# Substitutions in an antibody Fv against a Schistosoma DUF6451 protein

A lone tryptophan, set in a loop beside helices rich in lysine and arginine, marked the site on the target, a DUF6451 domain-containing protein from Schistosoma. The binder was an antibody Fv. All complexes were modeled, and the binding outcomes were predicted from them rather than measured.

Target sequence: MEDVKTFTYLGSMIDERGGSDADVKARTSKARATYLQLRNVWNSEQLSTNTRVRIFNTNVKTVLLYGAETWRTTKAIIQKIQMFINSCLRKILQIRWPNTINNNVLWERTNQIPVEEEIRRKRWKWIGHT

Starting design: VH: QVQLQQSGPRLVRPSQTLSLTCAISGDSVSSKYFPWSWIRQSPSRGLEWLGRTFFADKWYNDYAVSVKSRITVNPDTSRNQFTLQLNSVTPEDTALYYCARGWWKYFADGFKYWGQGTLVTVSS VL: QSALTQPASVSGSPGQSITISCTGTSSDVGDDEPVTWYQQHPDKAPKVLLYYNSERASGVSSRFSGSKSGNTASLTISGLQAEDQADYHCSSEDNNDNPVFGGGTKLTVL

Folding the sequences together gives this model.
């Protein structure tokens, strides 16, 4: 019998694992798999950019940041998570070299904030309710 | 720890199907979110990723555009292995073929585990 | 065909530092696409040196360092040693998140 509690719910997976580093790796792997499963969405000429970003936020980013308020995160881990999000958003916007934009413009166009701030806000809400 | 052992023929005739097998020990081919890939190497093209299979909620495949019409990568959970089939081969498919496992690039070590390589020659 | 351009060869003397570049020549490599570097000795499979542009794999000497600026990644080897003579490959992902490799760089230590 598996000691790790694994739970499948309505086409998504919710895992519980020990340790912040192991959980971040598991969440990133799931988020990437989810992103790849939705590649027809990202490549659709019928969906607006705003719709693609909304789908990214609700399906990929939610999986990525589940439980982030409890992570013991380092600057290096935050940077890796931020790079993953930025990479996905640039692909959704079809932004490619040499016509790149800086991160602030990217976040403005996609109504995003830095992931470090998102985690900080999740921690404030968690502390406020406990 | 994880070891990949390749098998398959070293000579294939043009227009035939190239078939290779990669047996896995120390891990399961159905381990969630680990991609299992085939990569080939030739003097003229260097390293070339061909395709992968991976398990998440179901089995998925991704294939390089250059071979997409001819390639199949399949898992075999009962034997803990995965296979490459490349149809309609030509002499340009002559290469050293590797199987490999990698983590996803974010929080991943790239292709960390490689098979021993199989030199496949396509000729009459 | 490779979307990542590397010099075909570089050389250096023992004790010197060298740098190998890896430049995206299409839309497949951008600011947020991390680059992985591999070392390959003759008759051996490639071995990961660096991932995420600059993070060393376990057991890799601090003489190997990496950076990325815009669409160009760099591998720097300081204090060259004879055993550094090998082929070096960069890798990233295309727009479909599929791996792509550079053409490879042969390093000769003179």

Numbering is sequential along each chain, not by an antibody scheme, and residues called heavy or light belong to the binder. Each candidate was made from the current lead, initially the starting design, and compared with it.

## 1. Light N96F

Light Asn96 in CDR-L3 only grazed target Leu36. Phenylalanine here reduced predicted binding and was dropped. The variant could not be placed reliably on the target, so its contacts offered no explanation.

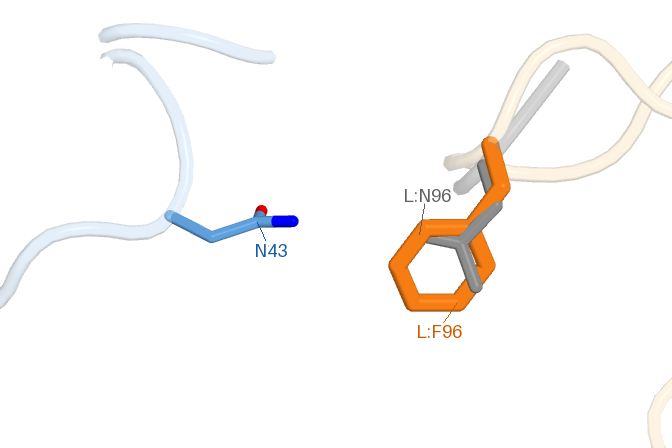
Light N96F near target Asn43, with the old side chain in gray, the new one in orange and the target in blue. Each close-up shows one of several predicted models, with close polar atoms joined by dashes; a bond that most other predictions lack is treated as absent in the text.

## 2. Heavy G110V

Heavy Gly110 in CDR-H3 had no steady contact with the target. Valine improved predicted binding, and this candidate became the current lead.

The valine made no lasting contact either, but its neighbors shifted. Heavy Trp104 settled against target Ala33, heavy Tyr106 left target Met83 for Lys25 and Lys80, and heavy Lys105 escaped the like charges of target Arg32 and Lys91. Replacing flexible glycine with a branched residue may have favored a better-fitting loop shape.

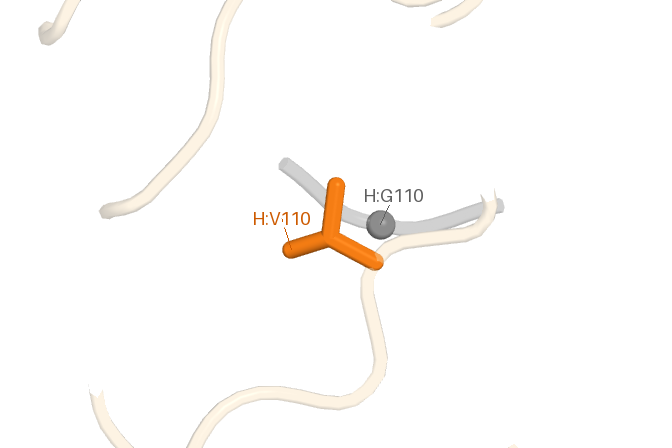
Heavy G110V, with no target residue close enough to draw.

## 3. Heavy K112A

Heavy Lys112, also in CDR-H3, lacked a consistent target partner. Trimming it to alanine left predicted binding about the same, and the current lead stood. Heavy Tyr106 picked up target Ile77, but the alanine engaged nothing, suggesting a position outside the interface.

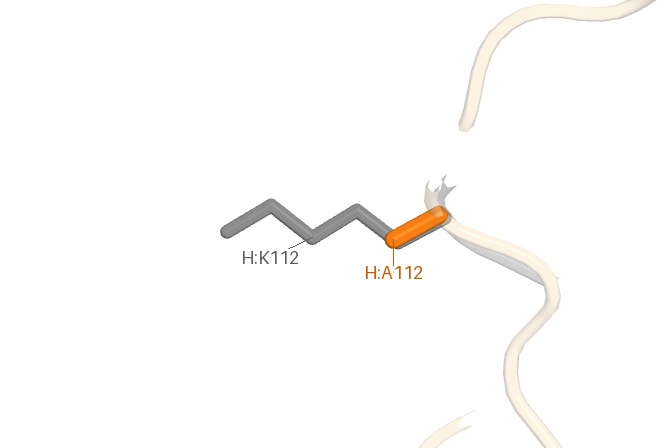
Heavy K112A, with the old binder laid onto the new pose and no target residue in range.

## 4. Heavy A108V and light N95R

Heavy Ala108 in CDR-H3 made no stable contact, while light Asn95 in CDR-L3 rested against target Arg96. The predicted effect of the pair was positive, and both were carried forward.

Heavy Val108 brushed target Arg32. Light Arg95 still lay against target Arg96 and added a hydrogen bond to the backbone of target Ile95. That bond or a firmer CDR-H3 might have outweighed the repulsion between arginines, but neither substitution was tested alone.

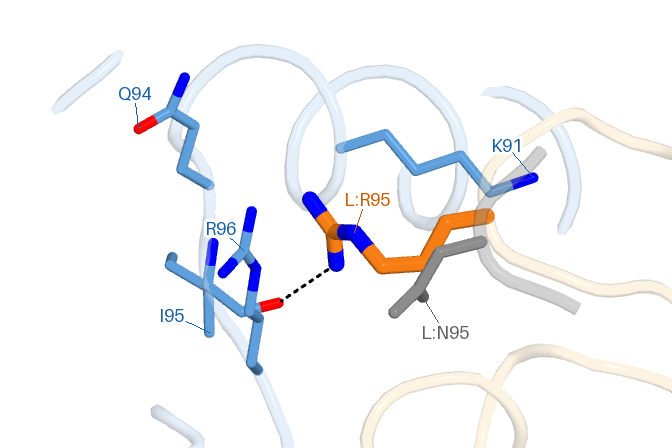
Light N95R with target Lys91, Gln94, Ile95 and Arg96.

## 5. Light R95I

Isoleucine replaced light Arg95, which bonded to the target Ile95 backbone and leaned on target Arg96. Predicted binding was essentially unchanged, so arginine stayed. The isoleucine met target Lys91 instead, and losing the hydrogen bond perhaps balanced the relief from charge repulsion.

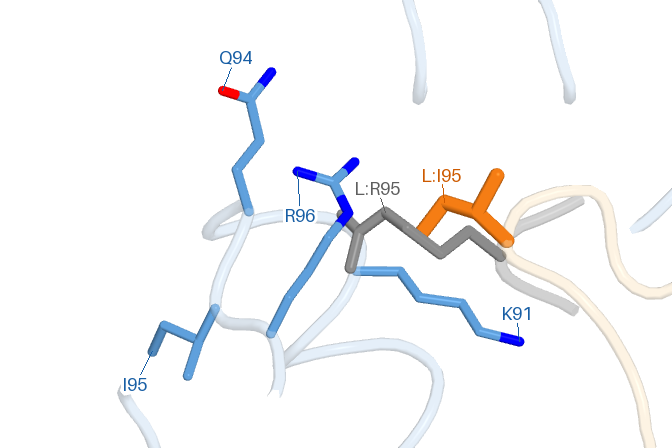
Light R95I beside target Lys91, Gln94, Ile95 and Arg96.

## 6. Heavy D57S

In the current lead, heavy Asp57 of CDR-H2 only skimmed target Gln37. Serine was expected neither to help nor to hurt and was not kept. It touched Gln37 just as faintly, so this contact probably mattered little. Elsewhere, heavy Phe107 gained packing against target Lys80.

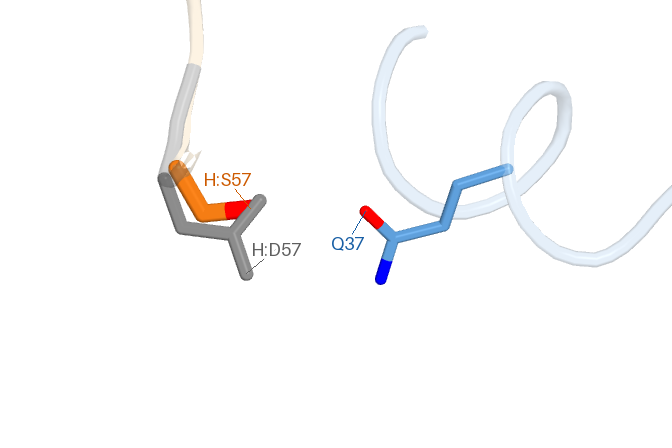
Heavy D57S next to target Gln37.

## 7. Light R95Y

Light Arg95, with its contacts to target Ile95 and Arg96, was changed to tyrosine. The predicted effect was neutral, leaving the current lead in place.

The tyrosine lay against target Lys91, Gln94 and Arg96 and hydrogen-bonded to the Lys91 backbone. Light Asp97 also gained packing on that lysine, while heavy Tyr60 lost its hydrogen bond to target Gln37. This target loop appeared to accommodate quite different side chains about equally.

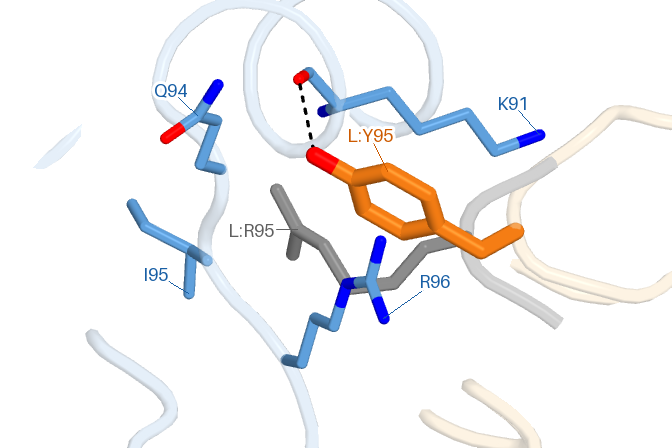
Light R95Y among target Lys91, Gln94, Ile95 and Arg96.

## 8. Heavy Y106H

Heavy Tyr106 in CDR-H3 lay across target Lys25, Ile77 and Lys80. Histidine was expected to hurt binding, and tyrosine was retained.

The histidine touched and hydrogen-bonded to target Lys80 but gave up Lys25 and Ile77. Heavy Phe107 gained contact with target Lys80, and heavy Phe54 lost target Leu36. The smaller, more polar ring probably covered the isoleucine and the hydrocarbon stems of the lysines less well.

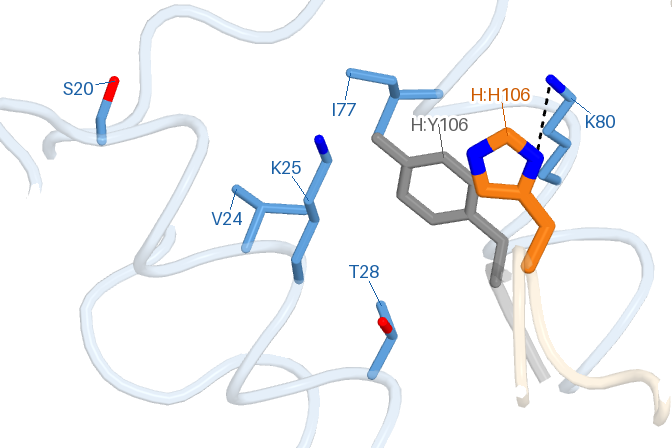
Heavy Y106H with target residues including Lys25, Thr28, Ile77 and Lys80.

## 9. Heavy Y60S and light E55K

Heavy Tyr60 in CDR-H2 packed against target Gln37 and hydrogen-bonded to it, and light Glu55 in CDR-L2 formed a salt bridge with target Lys80. Together the substitutions left predicted binding much as it was, and neither was adopted.

Heavy Ser60 kept a hydrogen bond to target Gln37, while heavy Phe54 and Lys58 closed in on that residue. Light Lys55 found no regular partner, and heavy Asp109 lost its salt bridge to target Arg32. The gains around Gln37 may have offset the lost charge pairs.

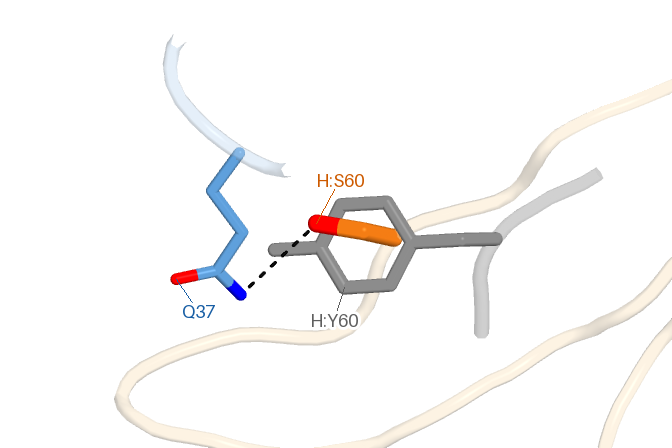
Heavy Y60S beside target Gln37.

## 10. Light S27W

Light Ser27 in CDR-L1 sat against target Arg96. With tryptophan, predicted binding improved, and the substitution entered the current lead.

The indole reached both target Arg96 and Lys91, and heavy Phe107 gained packing on target Lys80. Broad aromatic rings pair well with long, positively charged side chains, which plausibly explained the gain.

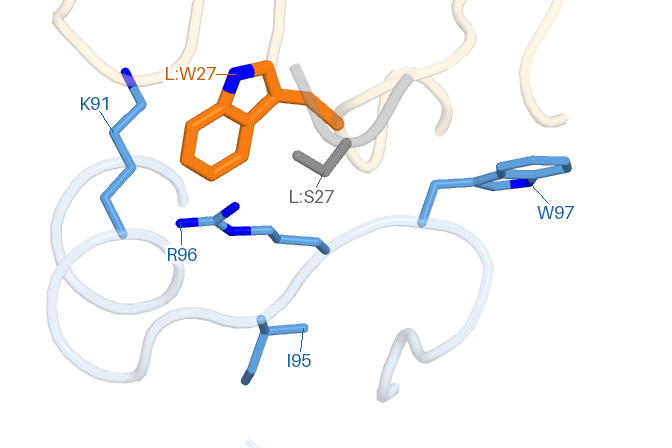
Light S27W with target Lys91, Ile95, Arg96 and Trp97.

## 11. Heavy K112A

Heavy Lys112, still without a steady target contact, was again replaced by alanine. Predicted binding held level, and lysine remained. The alanine stayed out of contact, and although heavy Lys105 no longer sat near target Lys25, that relief brought no evident benefit.

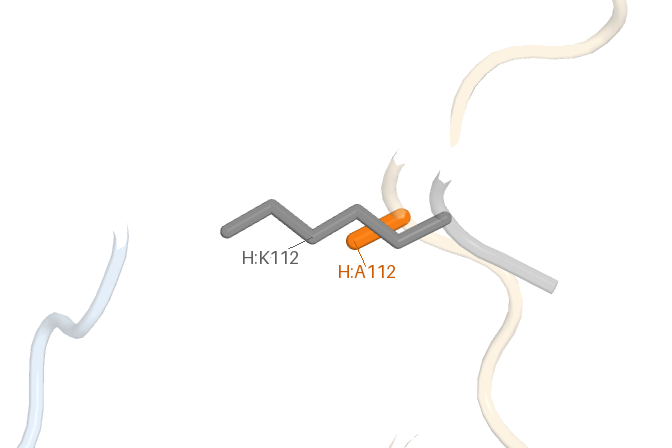
Heavy K112A, with no target residue near enough to show.

## 12. Light D32S and light R95Q

Light Asp32 in CDR-L1 touched target Asn86 and Ser87 and formed a salt bridge with target Arg90. Light Arg95 by then merely sat near the like charge of target Arg96. The pair had a neutral predicted effect and was set aside.

Light Ser32 kept only target Ser87, while light Gln95 hydrogen-bonded to target Arg96. Exchanging repulsion for a hydrogen bond may have paid for the missing salt bridge.

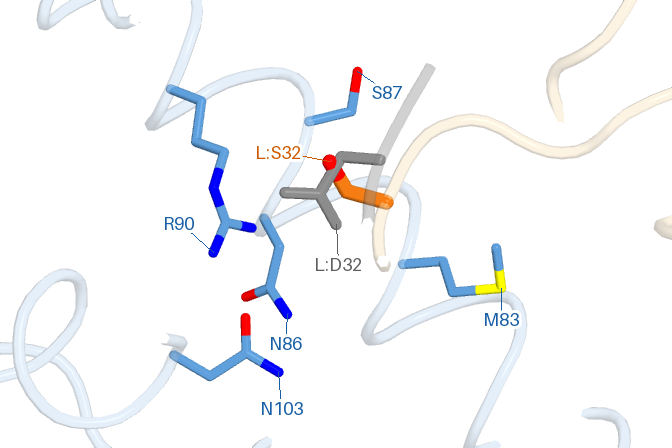
Light D32S with target Met83, Asn86, Ser87, Arg90 and Asn103.

## 13. Light E33R

Light Glu33 in CDR-L1 made a hydrogen bond to target Ser87 and a salt bridge with target Lys91. Reversing its charge reduced predicted binding, so glutamate stayed.

Arginine lost both interactions and put a positive charge beside target Lys91, the likely cause of the decline. A new hydrogen bond between the light Arg95 backbone and that lysine did not compensate.

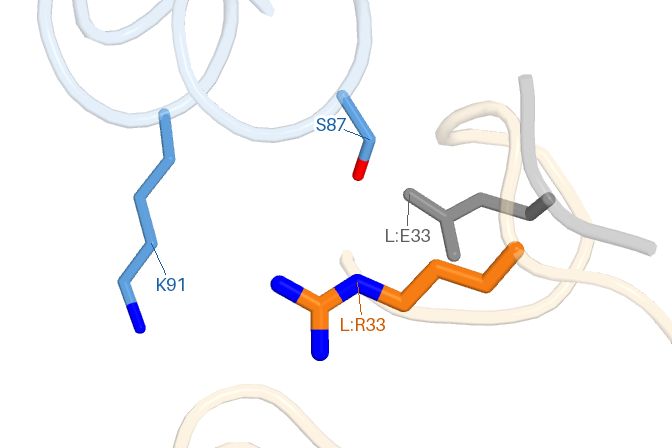
Light E33R near target Ser87 and Lys91.

## 14. Heavy K105E and light D97N

Heavy Lys105 in CDR-H3 lay close to the like-charged target Lys25. Light Asp97 in CDR-L3 touched target Leu36, formed a salt bridge with target Lys91 and made a backbone hydrogen bond to target Arg32. The combination was expected to help, and both substitutions joined the current lead.

Heavy Glu105 had no persistent contact. Light Asn97 rested on target Tyr35 and Leu36 without the aspartate's polar bonds. Heavy Tyr106 gained target Thr28, and the light Asp94 backbone bonded to target Lys91. Removing repulsion near target Lys25 may have contributed, though the substitutions were not separated.

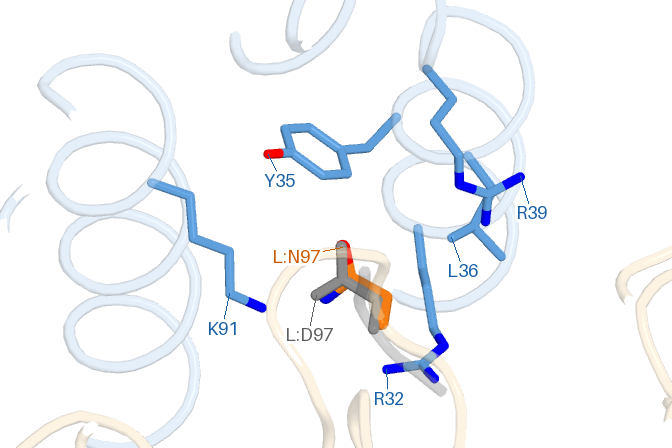
Light D97N with target Arg32, Tyr35, Leu36, Arg39 and Lys91.

## 15. Heavy W103L and light N97D

Heavy Trp103 in CDR-H3 had no steady target partner, and light Asn97 lay against target Tyr35 and Leu36. Predicted binding was about unchanged, and the current lead was kept.

Heavy Leu103 remained out of contact. Light Asp97 kept the packing, formed salt bridges with target Arg32 and Lys91 and regained its backbone hydrogen bond, while light Asp94 lost its own. Heavy Phe54, Trp104 and Glu105 gained contacts with target Ala33, Ser29 and Lys25, respectively. The tolerated return of aspartate hinted that heavy K105E mattered more in candidate 14, although heavy W103L clouded the comparison.

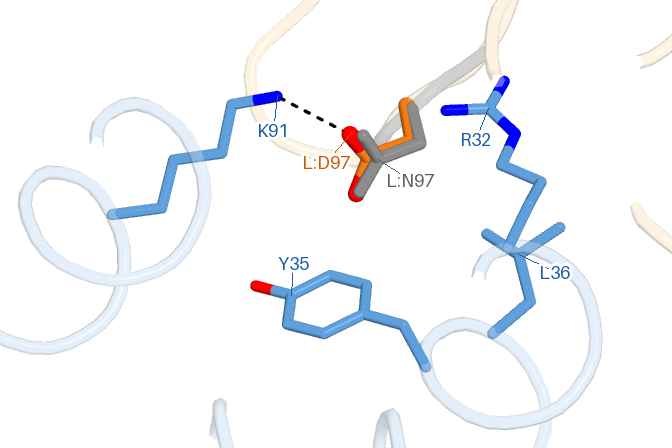
Light N97D with target Arg32, Tyr35, Leu36 and Lys91.

## The final design

Candidate 14 was best overall, carrying heavy K105E, A108V and G110V and light S27W, N95R and D97N. Its predicted binding was greatly improved over the start, and its interface was modeled with confidence.

Final design: VH: QVQLQQSGPRLVRPSQTLSLTCAISGDSVSSKYFPWSWIRQSPSRGLEWLGRTFFADKWYNDYAVSVKSRITVNPDTSRNQFTLQLNSVTPEDTALYYCARGWWEYFVDVFKYWGQGTLVTVSS VL: QSALTQPASVSGSPGQSITISCTGTSWDVGDDEPVTWYQQHPDKAPKVLLYYNSERASGVSSRFSGSKSGNTASLTISGLQAEDQADYHCSSEDRNNNPVFGGGTKLTVL

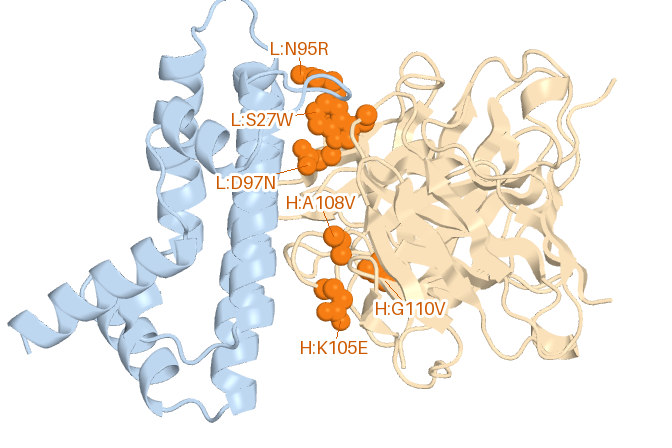
The final complex, with the target in pale blue, the binder in pale orange and side chains that differ from the start as orange spheres.

## What the predictions favored

The predictions favored aromatic side chains against this target's basic and nonpolar residues. Heavy Tyr106 covered target Lys25, Thr28, Ile77 and Lys80, and light Trp27 spanned target Lys91 and Arg96. Heavy Phe107, never varied, occupied a patch that included target Leu64, Ile81 and Phe84. Behind these contacts, valine was preferred to glycine at heavy position 110, probably for loop shape.

Acidic residues complemented the positive surface, most clearly light Glu33 opposite target Lys91. Heavy Asp109 and light Glu93 paired with target Arg32, and heavy Asp62 with target Arg39, though these were untested. The salt bridges of light Asp32 and Glu55 could be lost without net predicted cost when another substitution came along, and light position 95 accepted varied chemistry.

The predictions argued against a positive charge at light position 33, a smaller polar ring at heavy position 106 and, for reasons left unclear, phenylalanine at light position 96.